# A nanobody interface with Clostridium CheD

The target is the probable chemoreceptor glutamine deamidase CheD from Clostridium: MILKDKIVGLSEIYVGKEGENIITVGLGSCVGVIIYDDKNKVFGLAHIMLSDSTQFKNVQNIGKYVDLAIPELIRQVIKNGALRKNLKCKLTGGASMFNFSDTSLISDIGKRNVIKAREVLLKEKIEIISEDVFGTKGRTISINTSTGEIFVKMVGGETRVI

The starting binder is a 118-residue nanobody: EVQLVESGGGLVQPGGSLRLSCAASDYDFSNLNMGWYRQAPGKGREFVAAIEADRYIKYADSVKGRFTISRDNSKNTVYLQMNSLRAEDTAVYYCAAVTIIGNPKLYWGQGTQVTVSS

Here is the predicted structure of the unmutated complex.
Amino acid sequence: MILKDKIVGLSEIYVGKEGENIITVGLGSCVGVIIYDDKNKVFGLAHIMLSDSTQFKNVQNIGKYVDLAIPELIRQVIKNGALRKNLKCKLTGGASMFNFSDTSLISDIGKRNVIKAREVLLKEKIEIISEDVFGTKGRTISINTSTGEIFVKMVGGETRVI
Amino acid sequence: EVQLVESGGGLVQPGGSLRLSCAASDYDFSNLNMGWYRQAPGKGREFVAAIEADRYIKYADSVKGRFTISRDNSKNTVYLQMNSLRAEDTAVYYCAAVTIIGNPKLYWGQGTQVTVSS
């Protein structure tokens, strides 16, 4: 069976069903949040950039902020046939952006994104099954919605199942 | 490619104030961590202050309480308000930007001279 590729960009939320390969690339300090129901074969992916929308006025893109994007991702997977009781999460990303010796102070955004994601998921009572977070390297996620396998590849590393 | 242009440098007496500005272009400013570095003659470039895309702020110990960094995303500009200036603050001040998307890239402005002298 040929899988249809679906690319999820920055600040985007996508929900797929069986027969898709859902991909997001370029997770540096951003977090990739996967919320899924493997019994009903509904898989959602959000590529989220910043932790907290309340620091900004006139928020236009709810997919950009962890506190808004995760509730919206939950809503969309349920709308597309997931049952709330079946929802599970896998979390990845949140790399520390710098190992430059003279500029090492610039970014804790990745850490703040992961911490906020954990907080929001706990509040929503959704179990995080596995994490591949922090570190210093970018990540690519892909989801095979037919098998339910979720893959992570770090820059310069091997692809592995999480 | 991020372009950064500093302004507001000049000559000031000890105890005086200056406000530096750095305008960014050719990139979505809301996705930049912004900062200020400085370089005195014969020294390496040193960190002064940063304001990240999520508004988190950091200062070097030597400037805490005297300098204030801020940003106005509607004007694509970061500011450094420098008060209670001292001779040791004399340096070329560089605006820096780091992209938060994908692999980070560091961009520098041309620098603006700040001279604290009587």

The site consists mostly of target loops, around Ser29, Met49 and Phe98 to Ser107, together with helical residues including Lys64, Ile109 and Arg112. Numbering is sequential along each chain rather than by an antibody scheme, and all mutations are in the binder. Every structure and effect described here is computed, not measured.

## CDR2 and the target's Arg112

Round 1 puts aspartate in place of Glu52 in CDR2, and the modelled interface improves. The shorter acid keeps the salt bridge to target Arg112 and the packing on Ser107, but gives up target Ile109 and the Asp108 backbone. The pose shifts: binder Tyr37 gains target Asp102, while binder Gly102 loses its hydrogen bond to target Gly26. The benefit may come from this reseating. Asp52 is carried forward.

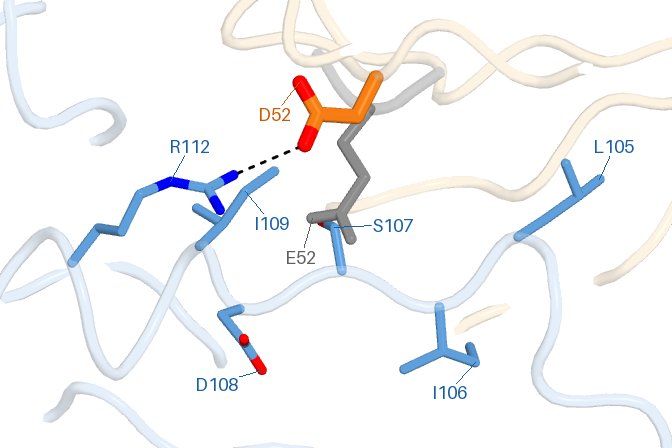
Aspartate in place of Glu52 near target Ser107, Ile109 and Arg112, with the old side chain gray, the new one orange and target residues blue. Only one of the repeated predictions is pictured each time, with dashes for its possible hydrogen bonds; some don't hold up in repeat predictions, and the text doesn't count them.

Round 2, with tyrosine in place of Asp54, is predicted to be strongly deleterious. The aspartate packs against target Leu50 and pairs with Arg112, whereas the tyrosine variant cannot be placed reliably on the target. Lost charge and added bulk are both plausible causes. Asp54 stays.

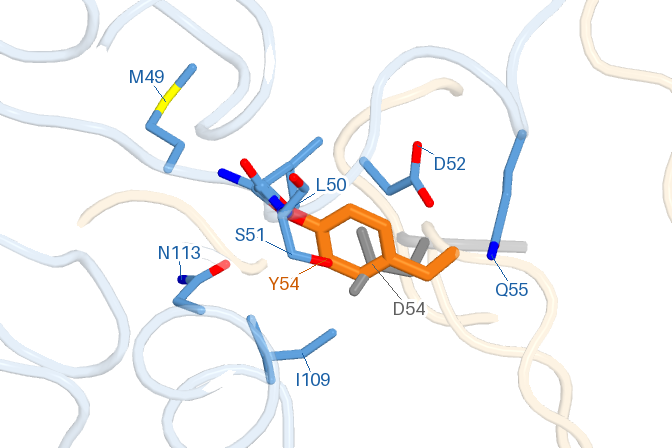
Tyrosine in place of Asp54, with target Leu50, Ser51, Gln55 and Ile109.

Round 3 combines isoleucine in place of Ser30 with phenylalanine in place of Tyr56, and the modelled interface deteriorates. Isoleucine cannot reproduce the serine's hydrogen bond to target Lys64 and finds no lasting partner. Phenylalanine still lies against target Arg112. The lost bond is a likely cost, though the effects are not separated, and neither mutation is kept.

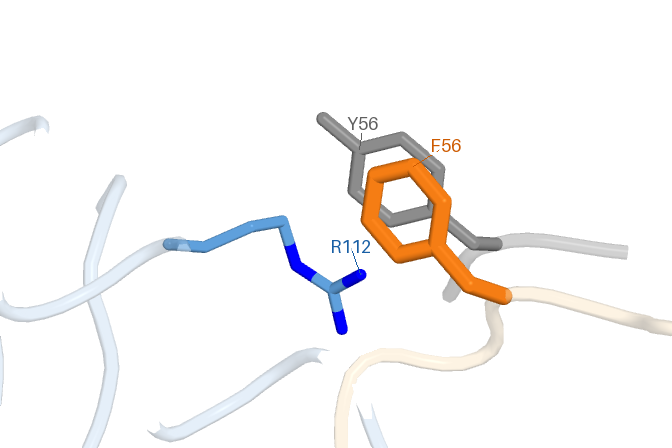
Phenylalanine in place of Tyr56 beside target Arg112.

## CDR3 and the loops around the target's Met97 and Ile106

In round 4, glutamine in place of Val98 and methionine in place of Pro104 are together predicted to be neutral. Position 98 trades packing on target Phe100 and Leu105 for a hydrogen bond to the Met97 backbone. The methionine keeps target Met97, leaves Phe100 and reaches Gly28, Ser29, Ala95 and Ser96. Binder Tyr37 loses target Asp102. Gains and losses may cancel, and the best design so far is unchanged.

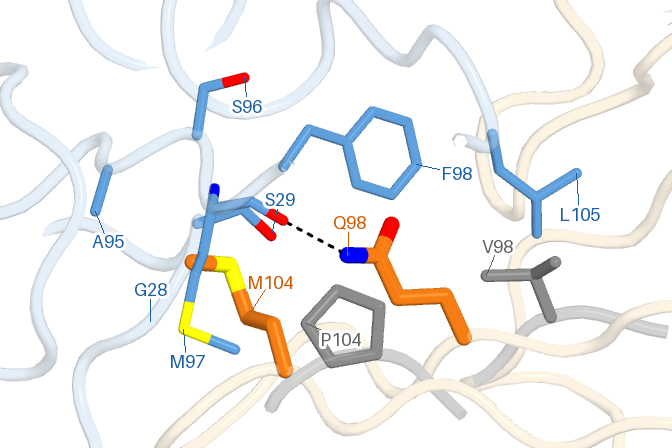
Glutamine in place of Val98 and methionine in place of Pro104, with target Gly28, Ser29, Met97 and Leu105.

With tyrosine in place of Lys58 and valine in place of Leu106, round 5 is predicted to be deleterious. The lysine's hydrogen bond to the target Ser104 backbone gives way to ring packing on Ile106, while valine, like leucine, contacts target Phe100. Binder Tyr37 changes partners, and binder Asn31 loses its bond to target Lys64. Neither mutation can be singled out, and both are dropped.

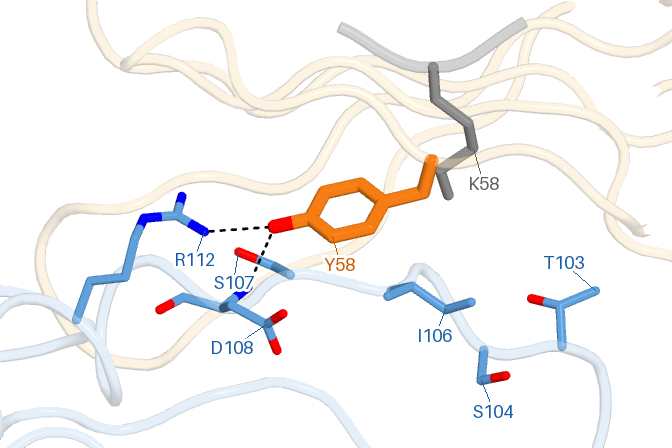
Tyrosine in place of Lys58, with target Ser104, Ile106 and Asp108.

## The CDR2 tip and neighboring contacts

Round 6 places tryptophan in place of Tyr56, and the modelled interface is essentially unchanged. Both rings pack on target Arg112, as aromatic faces often do on arginine. The larger ring finds no additional partner, and tyrosine is retained.

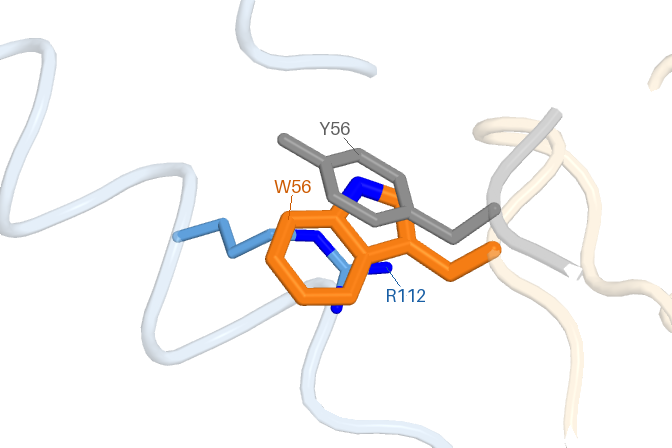
Tryptophan in place of Tyr56 beside target Arg112.

Leucine in place of Arg55, in round 7, is predicted to be beneficial. Arginine packs on target Phe56 alone, and leucine adds target Gln55. A compact nonpolar side chain plausibly suits this aromatic surface better than a long, charged one. Leu55 joins the best design so far.

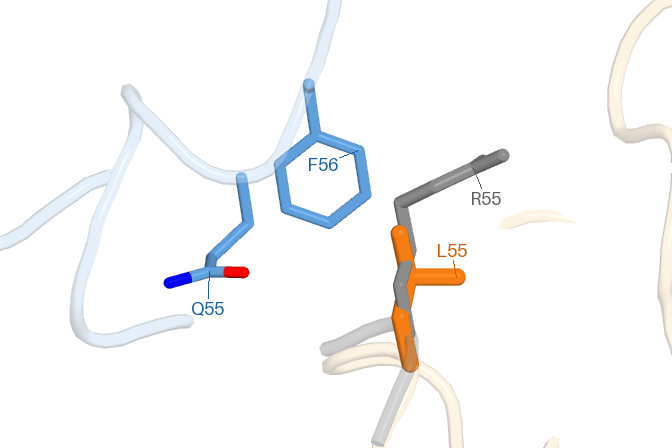
Leucine in place of Arg55, with target Gln55 and Phe56.

Round 8 pairs glycine in place of Leu55 with valine in place of Ile101, and the modelled interface deteriorates. Glycine only grazes target Phe56 and loses Gln55. Valine keeps target Leu10 but no longer reaches Met49. Both remove nonpolar surface, which probably outweighs the contacts gained by binder Asp52 and Ala53. The pair is discarded.

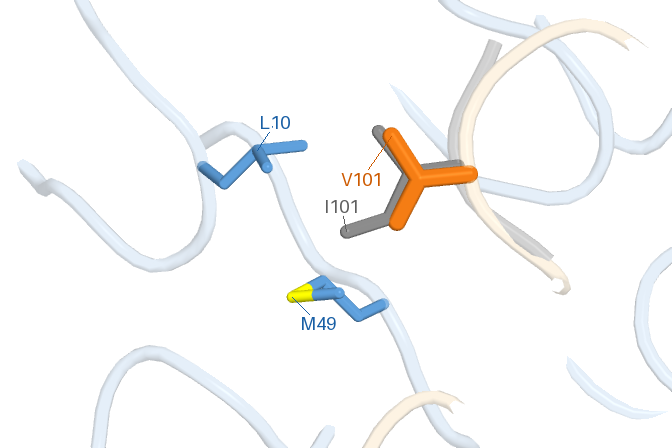
Valine in place of Ile101, with target Leu10 and Met49.

Glycine in place of Asp54 and valine in place of Ile100, in round 9, are predicted to be deleterious. The aspartate's salt bridge to target Arg112 and hydrogen bond to Ser51 vanish, leaving only glancing contacts. Position 100 exchanges a backbone hydrogen bond to target Ser29 for packing on Ile109. The result is consistent with a need for the acid, although the valine may share the cost. Neither is kept.

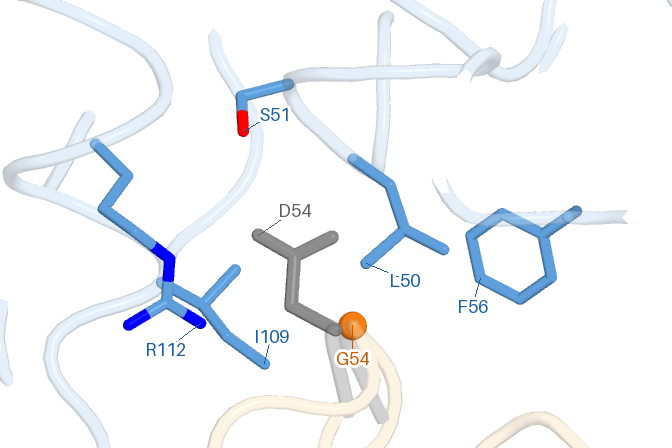
Glycine in place of Asp54, with target Leu50, Ser51, Ile109 and Arg112.

Round 10 introduces aspartate in place of Tyr56, and the modelled interface deteriorates. The acid still contacts target Arg112 but forms no salt bridge. Since tryptophan is tolerated, a broad ring seems to serve better here than another negative charge. Tyr56 remains.

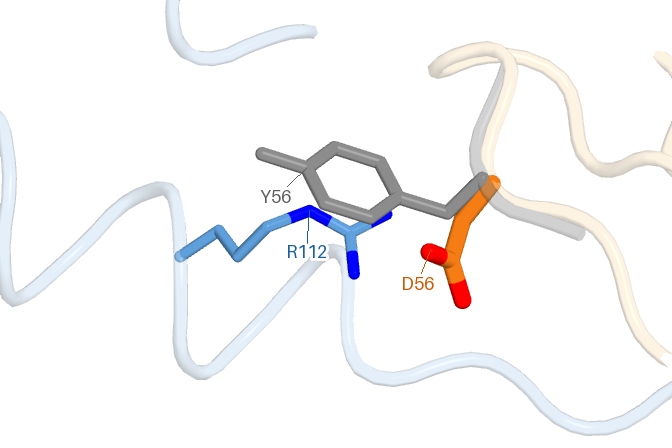
Aspartate in place of Tyr56 beside target Arg112.

## The target loop around Leu105

Round 11 brings leucine in place of Ala50 and arginine in place of Val98, and the modelled interface improves. Alanine only brushes target Ser104 and Leu105, whereas leucine packs on Leu105. The arginine leaves target Phe100, lies along Leu105 and Ile106, and hydrogen bonds to the backbone of Asp102 and Ser104. Its long stem and polar tip appear to suit a loop offering both nonpolar side chains and backbone carbonyls. Binder Ala96 also gains target Leu105. Both mutations are carried forward.

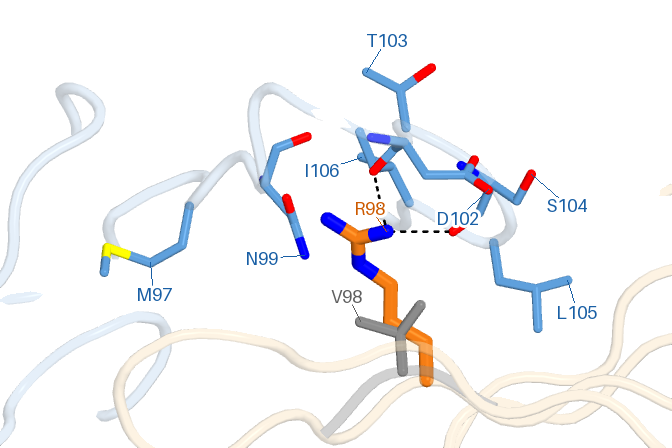
Arginine in place of Val98, with target Asp102, Ser104, Leu105 and Ile106.

Round 12 restores valine in place of Arg98, which is predicted to be deleterious. Valine returns to target Phe100 and Leu105 without the arginine's hydrogen bonds, and binder Asn33 and Tyr37 lose theirs to the target Leu105 backbone. The arginine thus contributes even with binder Leu50 present, perhaps by holding the loop in position, and it is retained.

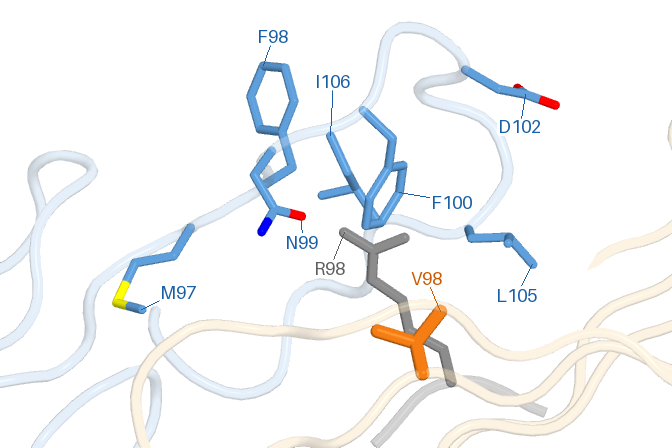
Valine in place of Arg98, with target Phe100, Asp102, Leu105 and Ile106.

With alanine in place of Leu50 in round 13, the modelled interface deteriorates. The methyl group scarcely reaches target Leu105. Binder Asn33 and Ala96 also lose their hold on that residue, and binder Asp54 loses its bond to target Ser51. The leucine therefore makes its own contribution alongside binder Arg98, probably by filling space beside the loop, and it stays.

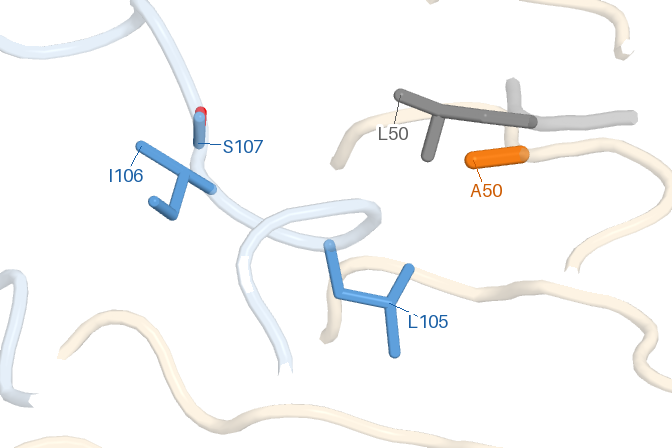
Alanine in place of Leu50, with target Leu105, Ile106 and Ser107.

Aspartate in place of Leu106, in round 14, is predicted to be strongly deleterious. The leucine packs on target Asp102, Ser104 and Leu105, but the aspartate contacts only Phe100. Binder Asn33 and Ala96 lose target Leu105, and binder Arg98 loses its bond to Ser104. An acid is plausibly unwelcome beside both a nonpolar side chain and the target's own Asp102. The leucine is kept.

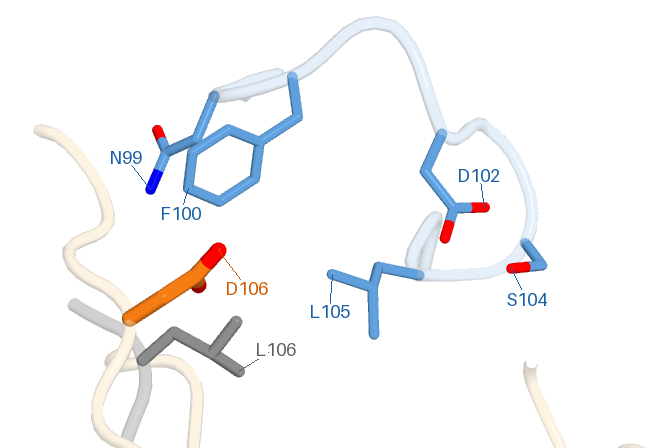
Aspartate in place of Leu106, with target Phe100, Asp102, Ser104 and Leu105.

Round 15 combines isoleucine in place of Gly35 with alanine in place of Pro104, and the modelled interface deteriorates. Neither position has more than marginal target contact before or after, so direct contacts explain little. Binder Asn33 and Tyr37 lose their bonds to the target Leu105 backbone, although binder Lys58 gains a salt bridge to target Asp108. An indirect effect on loop seating is possible, and neither mutation is adopted.

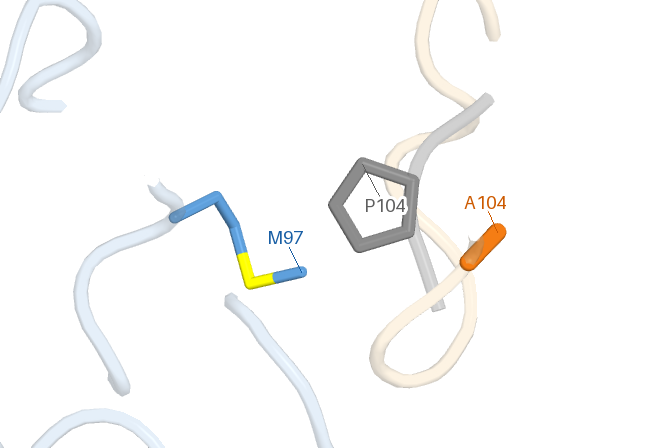
Alanine in place of Pro104 near target Met97.

## The resulting interface

The best design overall comes from round 11 and carries Leu50, Asp52, Leu55 and Arg98. Its interface is confidently modelled and predicted to be much better than the starting one.

Its sequence is: EVQLVESGGGLVQPGGSLRLSCAASDYDFSNLNMGWYRQAPGKGREFVALIDADLYIKYADSVKGRFTISRDNSKNTVYLQMNSLRAEDTAVYYCAARTIIGNPKLYWGQGTQVTVSS

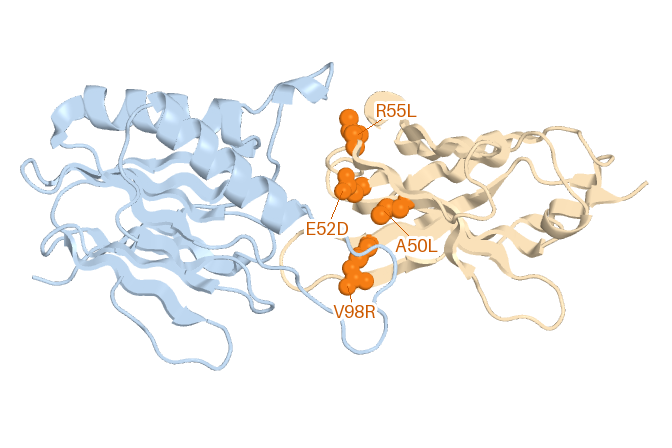
The whole final complex, with the target pale blue, the binder pale orange and side chains that differ from the start as orange spheres.

The predictions favor enclosing target Leu105 with nonpolar side chains at binder positions 50 and 106, while binder Arg98, Asn33 and Tyr37 hydrogen bond to that loop's backbone. Around target Arg112, they favor short acids at binder positions 52 and 54 and an aromatic ring at 56. Leucine at 55 suits target Gln55 and Phe56. Binder Ser30 and Asn31 at target Lys64, and binder Ile101 at target Leu10 and Met49, look worth preserving, though none is tested alone. The predictions most strongly disfavor tyrosine at binder position 54 and aspartate at 106, and also disfavor aspartate at 56 and shrinking Leu50 to alanine or Arg98 to valine.